Mutations in a minibinder designed against a Lactobacillus phosphotriesterase

The target is a phosphotriesterase from an unclassified Lactobacillus.

Target sequence: MRQFKFRDWGTKPRTMLRFIKPGDIFSFQIEDNLFGFGQIIADSMMGHSAEIFDYFNSSPEISKDNIIGAKRLISPIILDSYTLFDNKLEGDWRIIGHEENYKPKDVDGFFFKYGDPISKKVDLLGSVTSTNAKEAEKYPYYTSQSDHDIKNLIQLQSLENGTNN

Starting binder sequence: MSFNIGIYLLKKEGNIKLAKEYKKKALEIQDEHPERVKEYKKKLLEAEEEDDDPSDEKILKIFLDFIDSN

Predicted starting complex, target first:
Amino acid sequence: MRQFKFRDWGTKPRTMLRFIKPGDIFSFQIEDNLFGFGQIIADSMMGHSAEIFDYFNSSPEISKDNIIGAKRLISPIILDSYTLFDNKLEGDWRIIGHEENYKPKDVDGFFFKYGDPISKKVDLLGSVTSTNAKEAEKYPYYTSQSDHDIKNLIQLQSLENGTNN
Amino acid sequence: MSFNIGIYLLKKEGNIKLAKEYKKKALEIQDEHPERVKEYKKKLLEAEEEDDDPSDEKILKIFLDFIDSN
Repeated sequence: MRQFKFRDWGTKPRTMLRFIKPGDIFSFQIEDNLFGFGQIIADSMMGHSAEIFDYFNSSPEISKDNIIGAKRLISPIILDSYTLFDNKLEGDWRIIGHEENYKPKDVDGFFFKYGDPISKKVDLLGSVTSTNAKEAEKYPYYTSQSDHDIKNLIQLQSLENGTNN
Repeated sequence: MSFNIGIYLLKKEGNIKLAKEYKKKALEIQDEHPERVKEYKKKLLEAEEEDDDPSDEKILKIFLDFIDSN
């Protein structure tokens, strides 16, 4: 049975290395009455890998049932974690919970590429292996996503979904 | 994440060009000298154990020493 602990949005946690953990649940404010949500998958050198849920709410509250029922809105990304969650910055992103004994699922087959020329790939768990430009043509670059980057990705996904309606 | 804090602190001080350069260099060190990355992570953890909220200057110095130590 998946178990969660939740915190209030109004208490911004510390953003030191030991306070952002795999299984942490986060929320981010898109507009005055629109919040998105996601979960930290793993530590990475450029930030944290994470998934963004296809669940949105008018307040920064999400239930266990919403998390369990949610799907990934977009392919997993690398968060610019310290910029997003730093307690020294007033910002739109908060850690609002944590899944106890978290074990990430559906992590196979996702890679981020780097090198000049492209020579390495990083999986969602932060493991680095060799690749080449031809194999990695389909992989996104290993770079961390800002608040603006993420909100743009979400907006583009919403337009694609709406266009198909 | 451990490179992320150093790069973030450089950007916060307005050193955007240097942040880009050191992001690339940190990844090269990871590939060529993973033992140095392990030592860097250890120093970050020691700083947090000594002080619950270490200063930006202290953390950035640890990162810059890592980048510049060959």

All structures and mutation effects described here come from computational prediction rather than measurement.

Trial 1 mutates binder leucine 44 to isoleucine, glutamate 49 to glycine and aspartate 53 to glutamate, giving a poorer predicted binder. Asp53 forms a salt bridge with target Arg14, whereas the longer glutamate only grazes the target. Binder Met1 also loses its backbone hydrogen bonds to target Ser44, Met45 and Gly47. The starting design remains the parent sequence, which is replaced only when a variant improves on it.

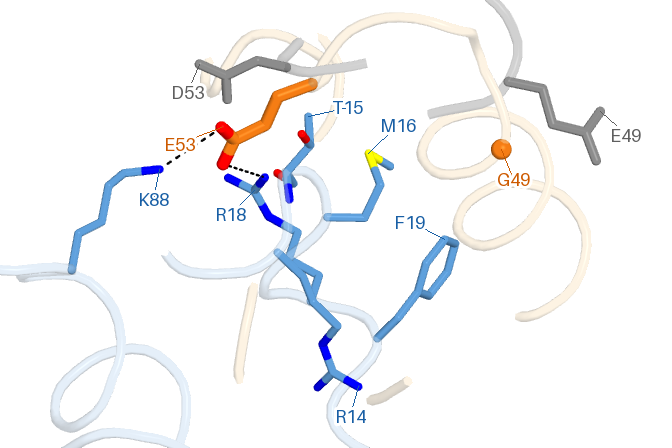
Aspartate 53 to glutamate and glutamate 49 to glycine near target Arg14, Met16 and Arg18, with old side chains gray, new ones orange and target residues blue. Here and below, any dashes link polar atoms that lie close in one sampled model; only those that persist from model to model count as bonds in the text.

Trial 2 changes glutamine 30 to methionine, glutamate 32 to lysine and leucine 45 to alanine, and the modelled interaction gets stronger. In the binder's second helix, Gln30 touches only target Met45, while Met30 also reaches Tyr114 and Tyr142, a patch that plausibly suits a flexible, nonpolar side chain. Lys32 gains a hydrogen bond to the backbone of target Asp116, and binder position 45 stays off the interface. The mutations cannot be credited separately, and all three enter the parent sequence.

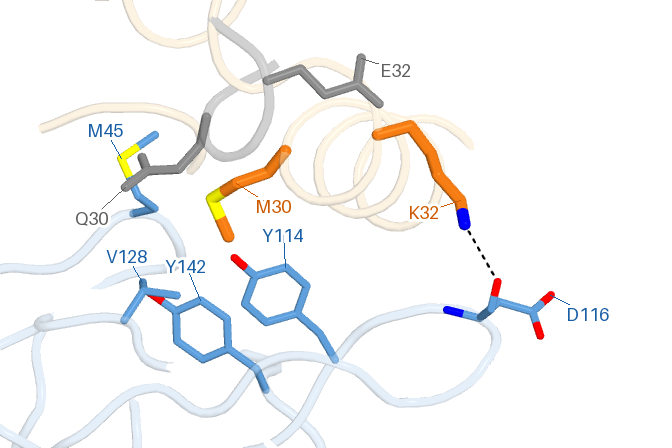
Glutamine 30 to methionine and glutamate 32 to lysine, with target Met45, Tyr114, Asp116 and Tyr142.

In trial 3, methionine 1 to isoleucine and aspartate 31 to phenylalanine are predicted to diminish binding sharply. No reliable bound arrangement emerges. In the parent sequence, Met1 rests against target Arg18 and Tyr82, and Asp31 makes a hydrogen bond to target Ser119 and a salt bridge with Lys120. A phenyl ring can supply neither polar contact, which may contribute to the loss.

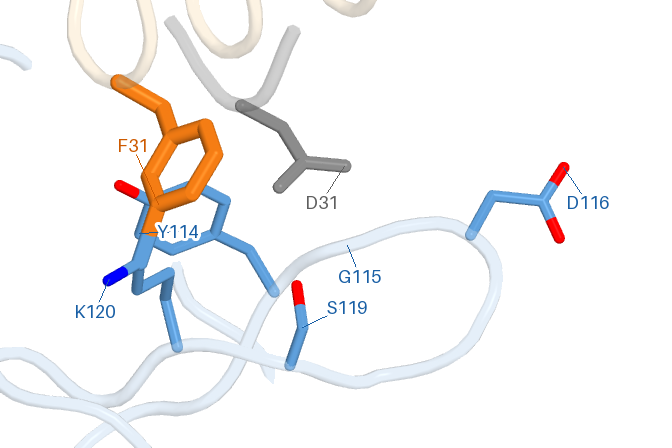
Aspartate 31 to phenylalanine, with target Tyr114, Ser119 and Lys120.

Trial 4 combines asparagine 4 to alanine, glutamate 13 to glutamine and aspartate 31 to asparagine, leaving predicted binding essentially unchanged. Ala4, in the first helix, gives up contact with target Gly47 but keeps the backbone hydrogen bond to Met45 and the packing against Met46 and Tyr82. Asn31 hydrogen-bonds to target Ser119 and Lys120, so a neutral polar group apparently can replace the charge. Binder position 13 makes no lasting contact. The parent sequence is retained.

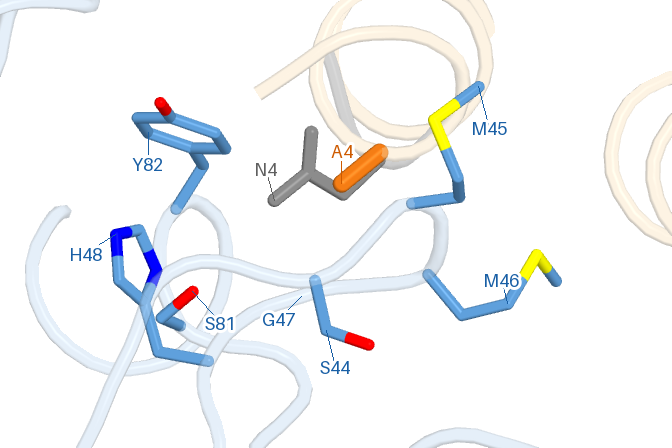
Asparagine 4 to alanine, with target Met45, Met46, Gly47 and Tyr82.

Trial 5, tyrosine 8 to phenylalanine with methionine 30 to glutamine, underperforms badly in silico. Phe8 still lies against target Tyr82, Thr83 and Asp86, but it lacks the hydroxyl that bonds to Asp86 and no longer reaches Leu89. Gln30 loses both target tyrosines, Tyr114 and Tyr142. Each of the first two helices thus gives up contacts, and either loss could matter.

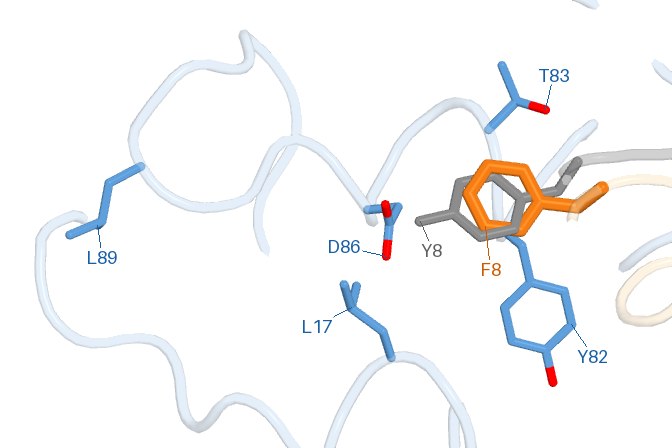
Tyrosine 8 to phenylalanine, with target Tyr82, Thr83, Asp86 and Leu89.

Trial 6 introduces methionine 1 to tryptophan, leucine 27 to arginine and isoleucine 59 to valine, and the variant is predicted to bind more weakly. Leu27 lies against target Met46, Tyr114 and Tyr142, of which Arg27 keeps only Met46; a charged group is probably ill suited to this largely nonpolar surface. Trp1 trades target Arg18 and Tyr82 for Leu17, and Val59 loses a marginal contact with Arg18.

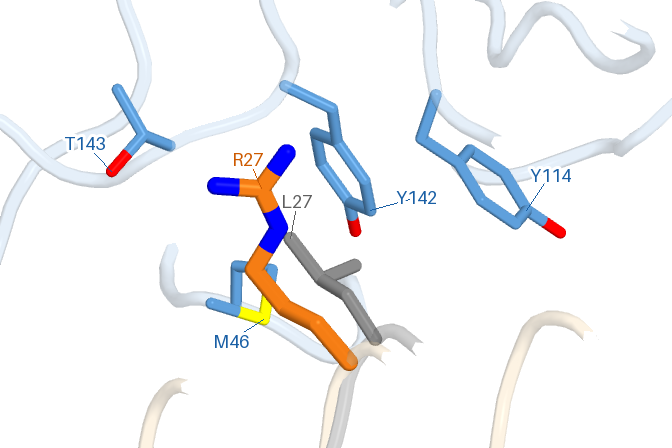
Leucine 27 to arginine, with target Met46, Tyr114 and Tyr142.

With asparagine 4 to arginine, aspartate 31 to asparagine and aspartate 53 to tryptophan in trial 7, the modelled interaction becomes much weaker. Arg4 gains a salt bridge with target Asp43 but loses Met46. Trp53 lies against target Met16 and Phe19, abandoning the salt bridge that Asp53 makes with Arg18 in this parent sequence. Because Asn31 is tolerated in trial 4, the other two mutations are the likelier causes.

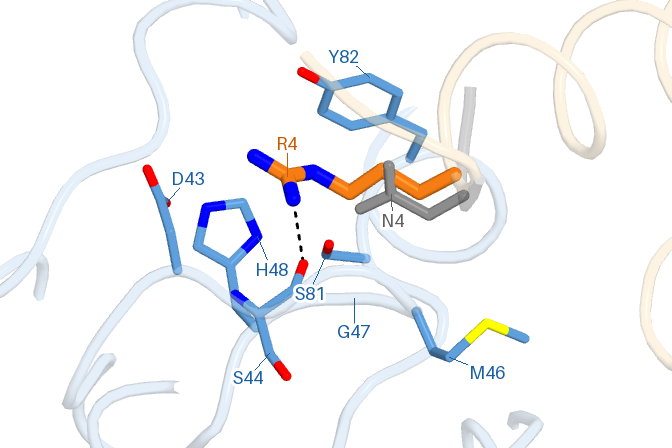
Asparagine 4 to arginine, with target Asp43, Ser44, Met46 and Tyr82.

Trial 8 pairs lysine 23 to glutamate with methionine 30 to glutamine and yields a poorer predicted binder. Glu23 still touches target Met46 but lacks the lysine's hydrogen bond to Ser144. Gln30 again retreats from target Tyr114 and Tyr142, and neighboring binder Asp31 loses target Tyr114 and Ser119. Both returns to glutamine accompany a decline, consistent with a useful role for Met30.

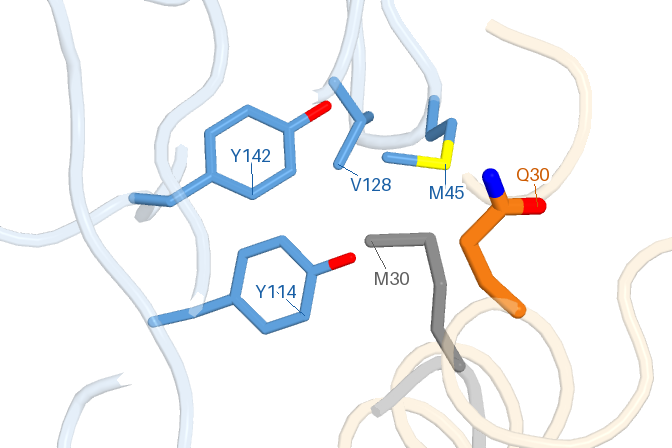
Methionine 30 to glutamine, with target Met45, Tyr114 and Tyr142.

Trial 9 mutates methionine 1 to phenylalanine, leucine 27 to phenylalanine and methionine 30 to leucine. The result is predicted to bind far more weakly. Phe1 keeps only a backbone hydrogen bond to target Asp43, Phe27 loses Met46, and Leu30 loses Met45 and Tyr142. Binder Asp31 also loses its salt bridge with target Lys120. All three replacements are hydrophobic, which suggests that shape and reach matter as well as nonpolar character.

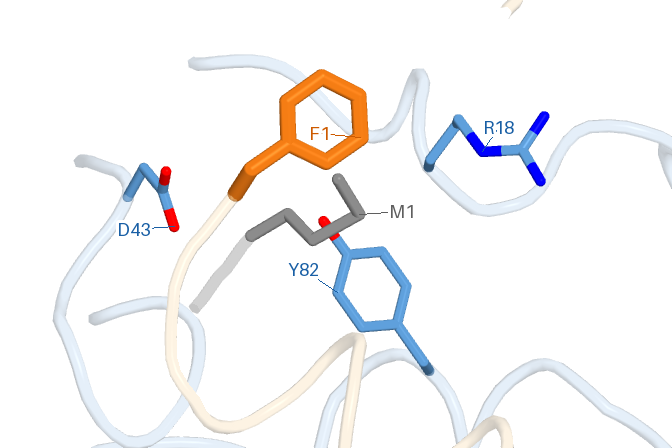
Methionine 1 to phenylalanine, with target Arg18, Asp43 and Tyr82.

In trial 10, phenylalanine 3 to tryptophan and lysine 23 to aspartate greatly diminish predicted binding. The binder shifts on the target, and neither new residue holds a contact. Lost are the backbone hydrogen bond from Phe3 to target Met45, its packing against Met45 and Met46, and the contacts of Lys23 with target Met46 and Ser144. Tryptophan may be too bulky here, and aspartate too short to stand in for lysine.

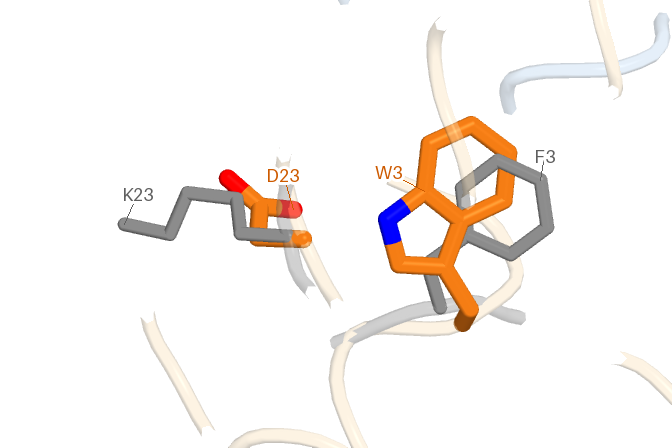
Phenylalanine 3 to tryptophan and lysine 23 to aspartate in superimposed binders, with no target residue near enough to draw.

Trial 11 tests asparagine 4 to phenylalanine, tyrosine 22 to isoleucine and leucine 27 to isoleucine, and gives a much poorer predicted binder. Phe4 keeps its backbone bond to target Met45 but leaves Gly47 and Tyr82, while adjacent binder Phe3 loses its own bond to that methionine. Ile27, branched closer to the backbone than leucine, touches target Met46 but neither Tyr114 nor Tyr142. Binder position 22 stays off the interface, so any effect there is probably indirect.

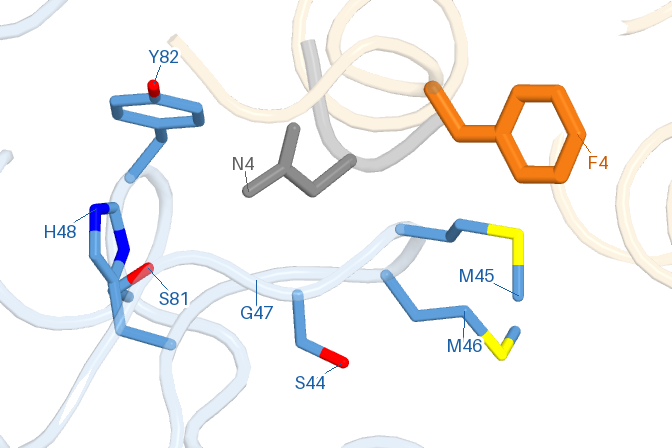
Asparagine 4 to phenylalanine, with target Met45, Met46, Gly47 and Tyr82.

Trial 12 changes lysine 11 to threonine, leucine 27 to alanine and valine 37 to glycine, and underperforms severely in silico. The binder cannot be placed with confidence. In the parent sequence, Lys11 forms a salt bridge with target Asp80, Leu27 covers Met46, Tyr114 and Tyr142, and Val37 in the third helix touches target Met45. The shorter replacements probably cannot reach these partners, and glycine may also destabilize its helix.

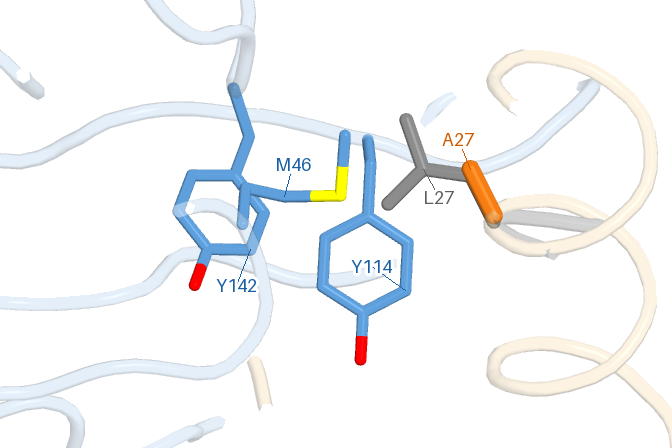
Leucine 27 to alanine, overlaid on the parent sequence's pose, with target Met46, Tyr114 and Tyr142.

In trial 13, serine 2 to isoleucine, lysine 11 to tyrosine and lysine 23 to serine make the modelled interaction far weaker. The bound arrangement is again uncertain, so the new contacts cannot be assessed. The mutations alter a residue that touches target Met45 and remove the lysines that pair with target Asp80 and Ser144. Losing these long, positively charged side chains is one plausible cause.

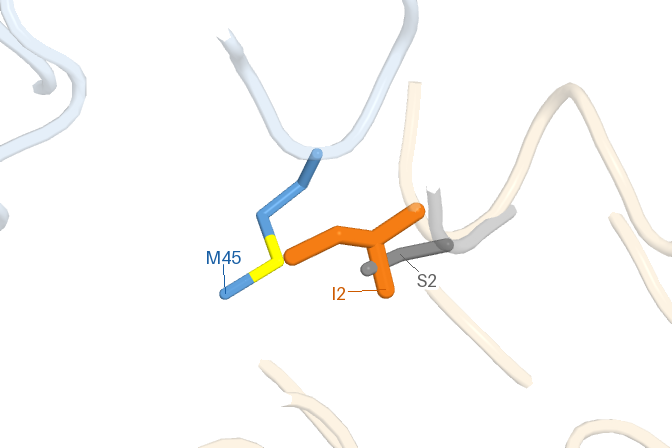
Serine 2 to isoleucine, with target Met45.

Trial 14 combines lysine 12 to methionine, leucine 27 to phenylalanine and isoleucine 59 to glutamine, and is predicted to bind much more weakly. Phe27 keeps all the leucine's partners, and the other two positions lose only glancing contacts. Elsewhere, binder Met1, Ser2 and Asn4 rearrange against the target, but the contacts do not clearly explain so large a decline.

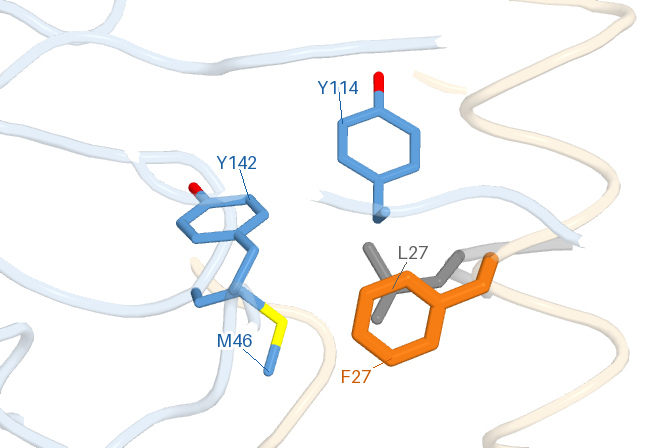
Leucine 27 to phenylalanine, with target Met46, Tyr114 and Tyr142.

Trial 15 introduces asparagine 4 to tryptophan, isoleucine 5 to phenylalanine and aspartate 31 to isoleucine, producing a far poorer predicted binder. No dependable complex is obtained. Asn4 and Ile5 both sit against target Tyr82, where two larger rings may not fit. Ile31, like the phenylalanine in trial 3, has no polar side-chain group to offer target Ser119 and Lys120.

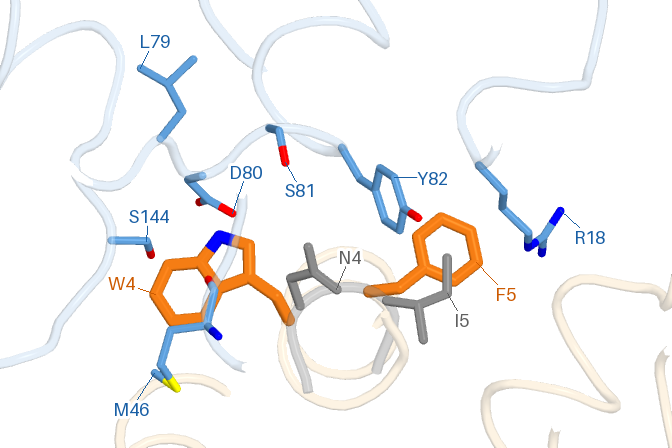
Asparagine 4 to tryptophan and isoleucine 5 to phenylalanine, overlaid on the parent sequence's pose, with target Met46, Asp80 and Tyr82.

Trial 16 mutates phenylalanine 3 to leucine and asparagine 4 to histidine, and the variant outperforms the parent sequence in silico. Leu3 keeps its backbone bond and packing with target Met45 but gives up Met46, which binder Met30 now touches. His4 preserves the asparagine's contacts and adds hydrogen bonds to target Asp43 and the Ser44 backbone. Its compact, polar ring appears to suit this site, although either mutation could account for the gain. Both are carried into the parent sequence.

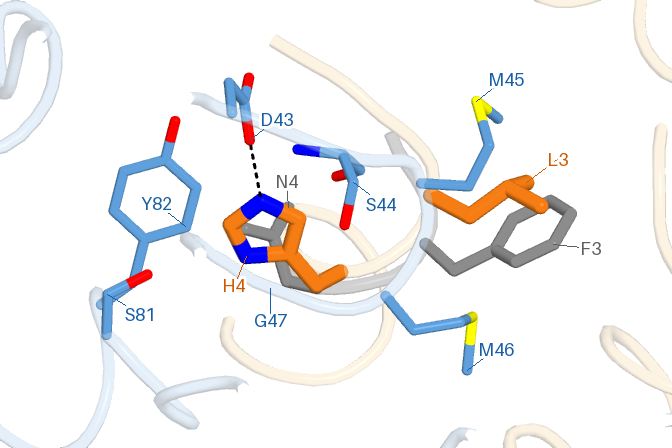
Phenylalanine 3 to leucine and asparagine 4 to histidine, with target Asp43, Ser44, Met45 and Met46.

In trial 17, histidine 4 to asparagine, valine 37 to methionine and glutamate 48 to tyrosine are predicted to diminish binding greatly. Asn4 touches only target Met46, losing even the backbone bond to Met45, and binder Leu3 no longer packs against that residue. Met37 maintains contact with target Met45, and Tyr48 gains Arg18. Since asparagine makes the backbone bond in earlier designs, the disruption probably depends on the accompanying changes.

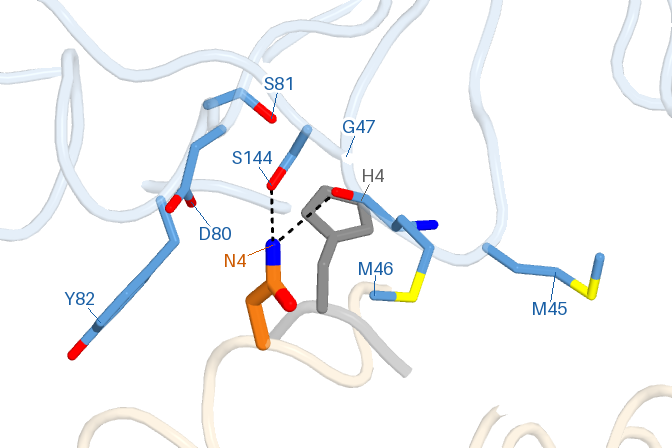
Histidine 4 to asparagine, with target Met45, Met46, Gly47 and Tyr82.

Trial 18, histidine 4 to alanine with arginine 36 to lysine, leaves the modelled interaction about as strong as before. Ala4 loses the hydrogen bonds to target Asp43 and Ser44 but keeps the backbone bond to Met45 and the packing against Met46 and Tyr82. Binder position 36 stays off the interface. The histidine's extra bonds therefore seem dispensable, hinting that Leu3 contributes to the gain in trial 16. The parent sequence stands.

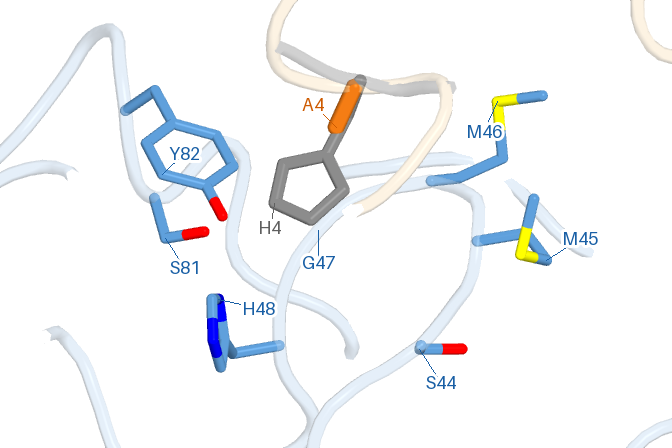
Histidine 4 to alanine, with target Ser44, Met45, Met46 and Tyr82.

The best design is that of trial 16, a far better predicted binder than the start, with a confidently modelled interface. It carries Leu3, His4, Met30, Lys32 and Ala45.

Final binder sequence: MSLHIGIYLLKKEGNIKLAKEYKKKALEIMDKHPERVKEYKKKLAEAEEEDDDPSDEKILKIFLDFIDSN

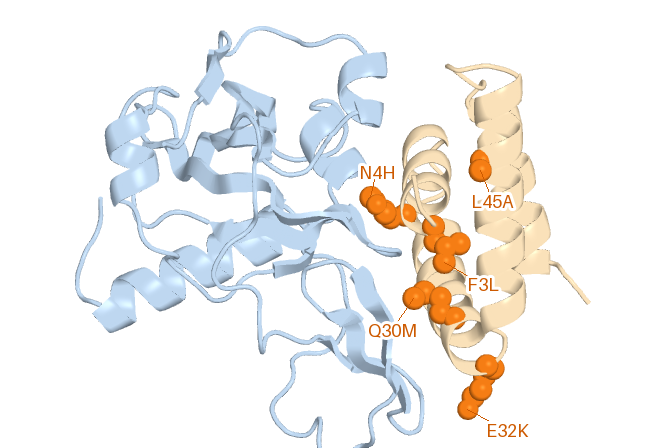
The whole final complex, with the target pale blue, the binder pale orange and side chains that differ from the start as orange spheres.

The predictions favor a binder that surrounds target Met45 and Met46 with its first two helices, supported by Val37 from the third. Binder positions 3 and 4 hydrogen-bond to the Met45 backbone, with leucine at 3 and histidine or alanine at 4 faring best. Leu27 and Met30 together provide nonpolar cover for target Met46, Tyr114 and Tyr142, while Ile5 and Tyr8 lie against target Tyr82. Around this core, the models favor the Tyr8 hydroxyl for target Asp86, Lys11 for Asp80, Lys23 for Ser144, aspartate or asparagine at 31 for Ser119 and Lys120, and Asp53 for Arg18.

Because every trial changes several residues, these preferences remain inferences. The predictions argue against tryptophan at position 3, against arginine, phenylalanine or tryptophan at 4, and against nonpolar residues at 31. They also disfavor replacing binder Met1, Leu27 or Met30, even with other hydrophobic residues, and giving up the lysines at 11 and 23.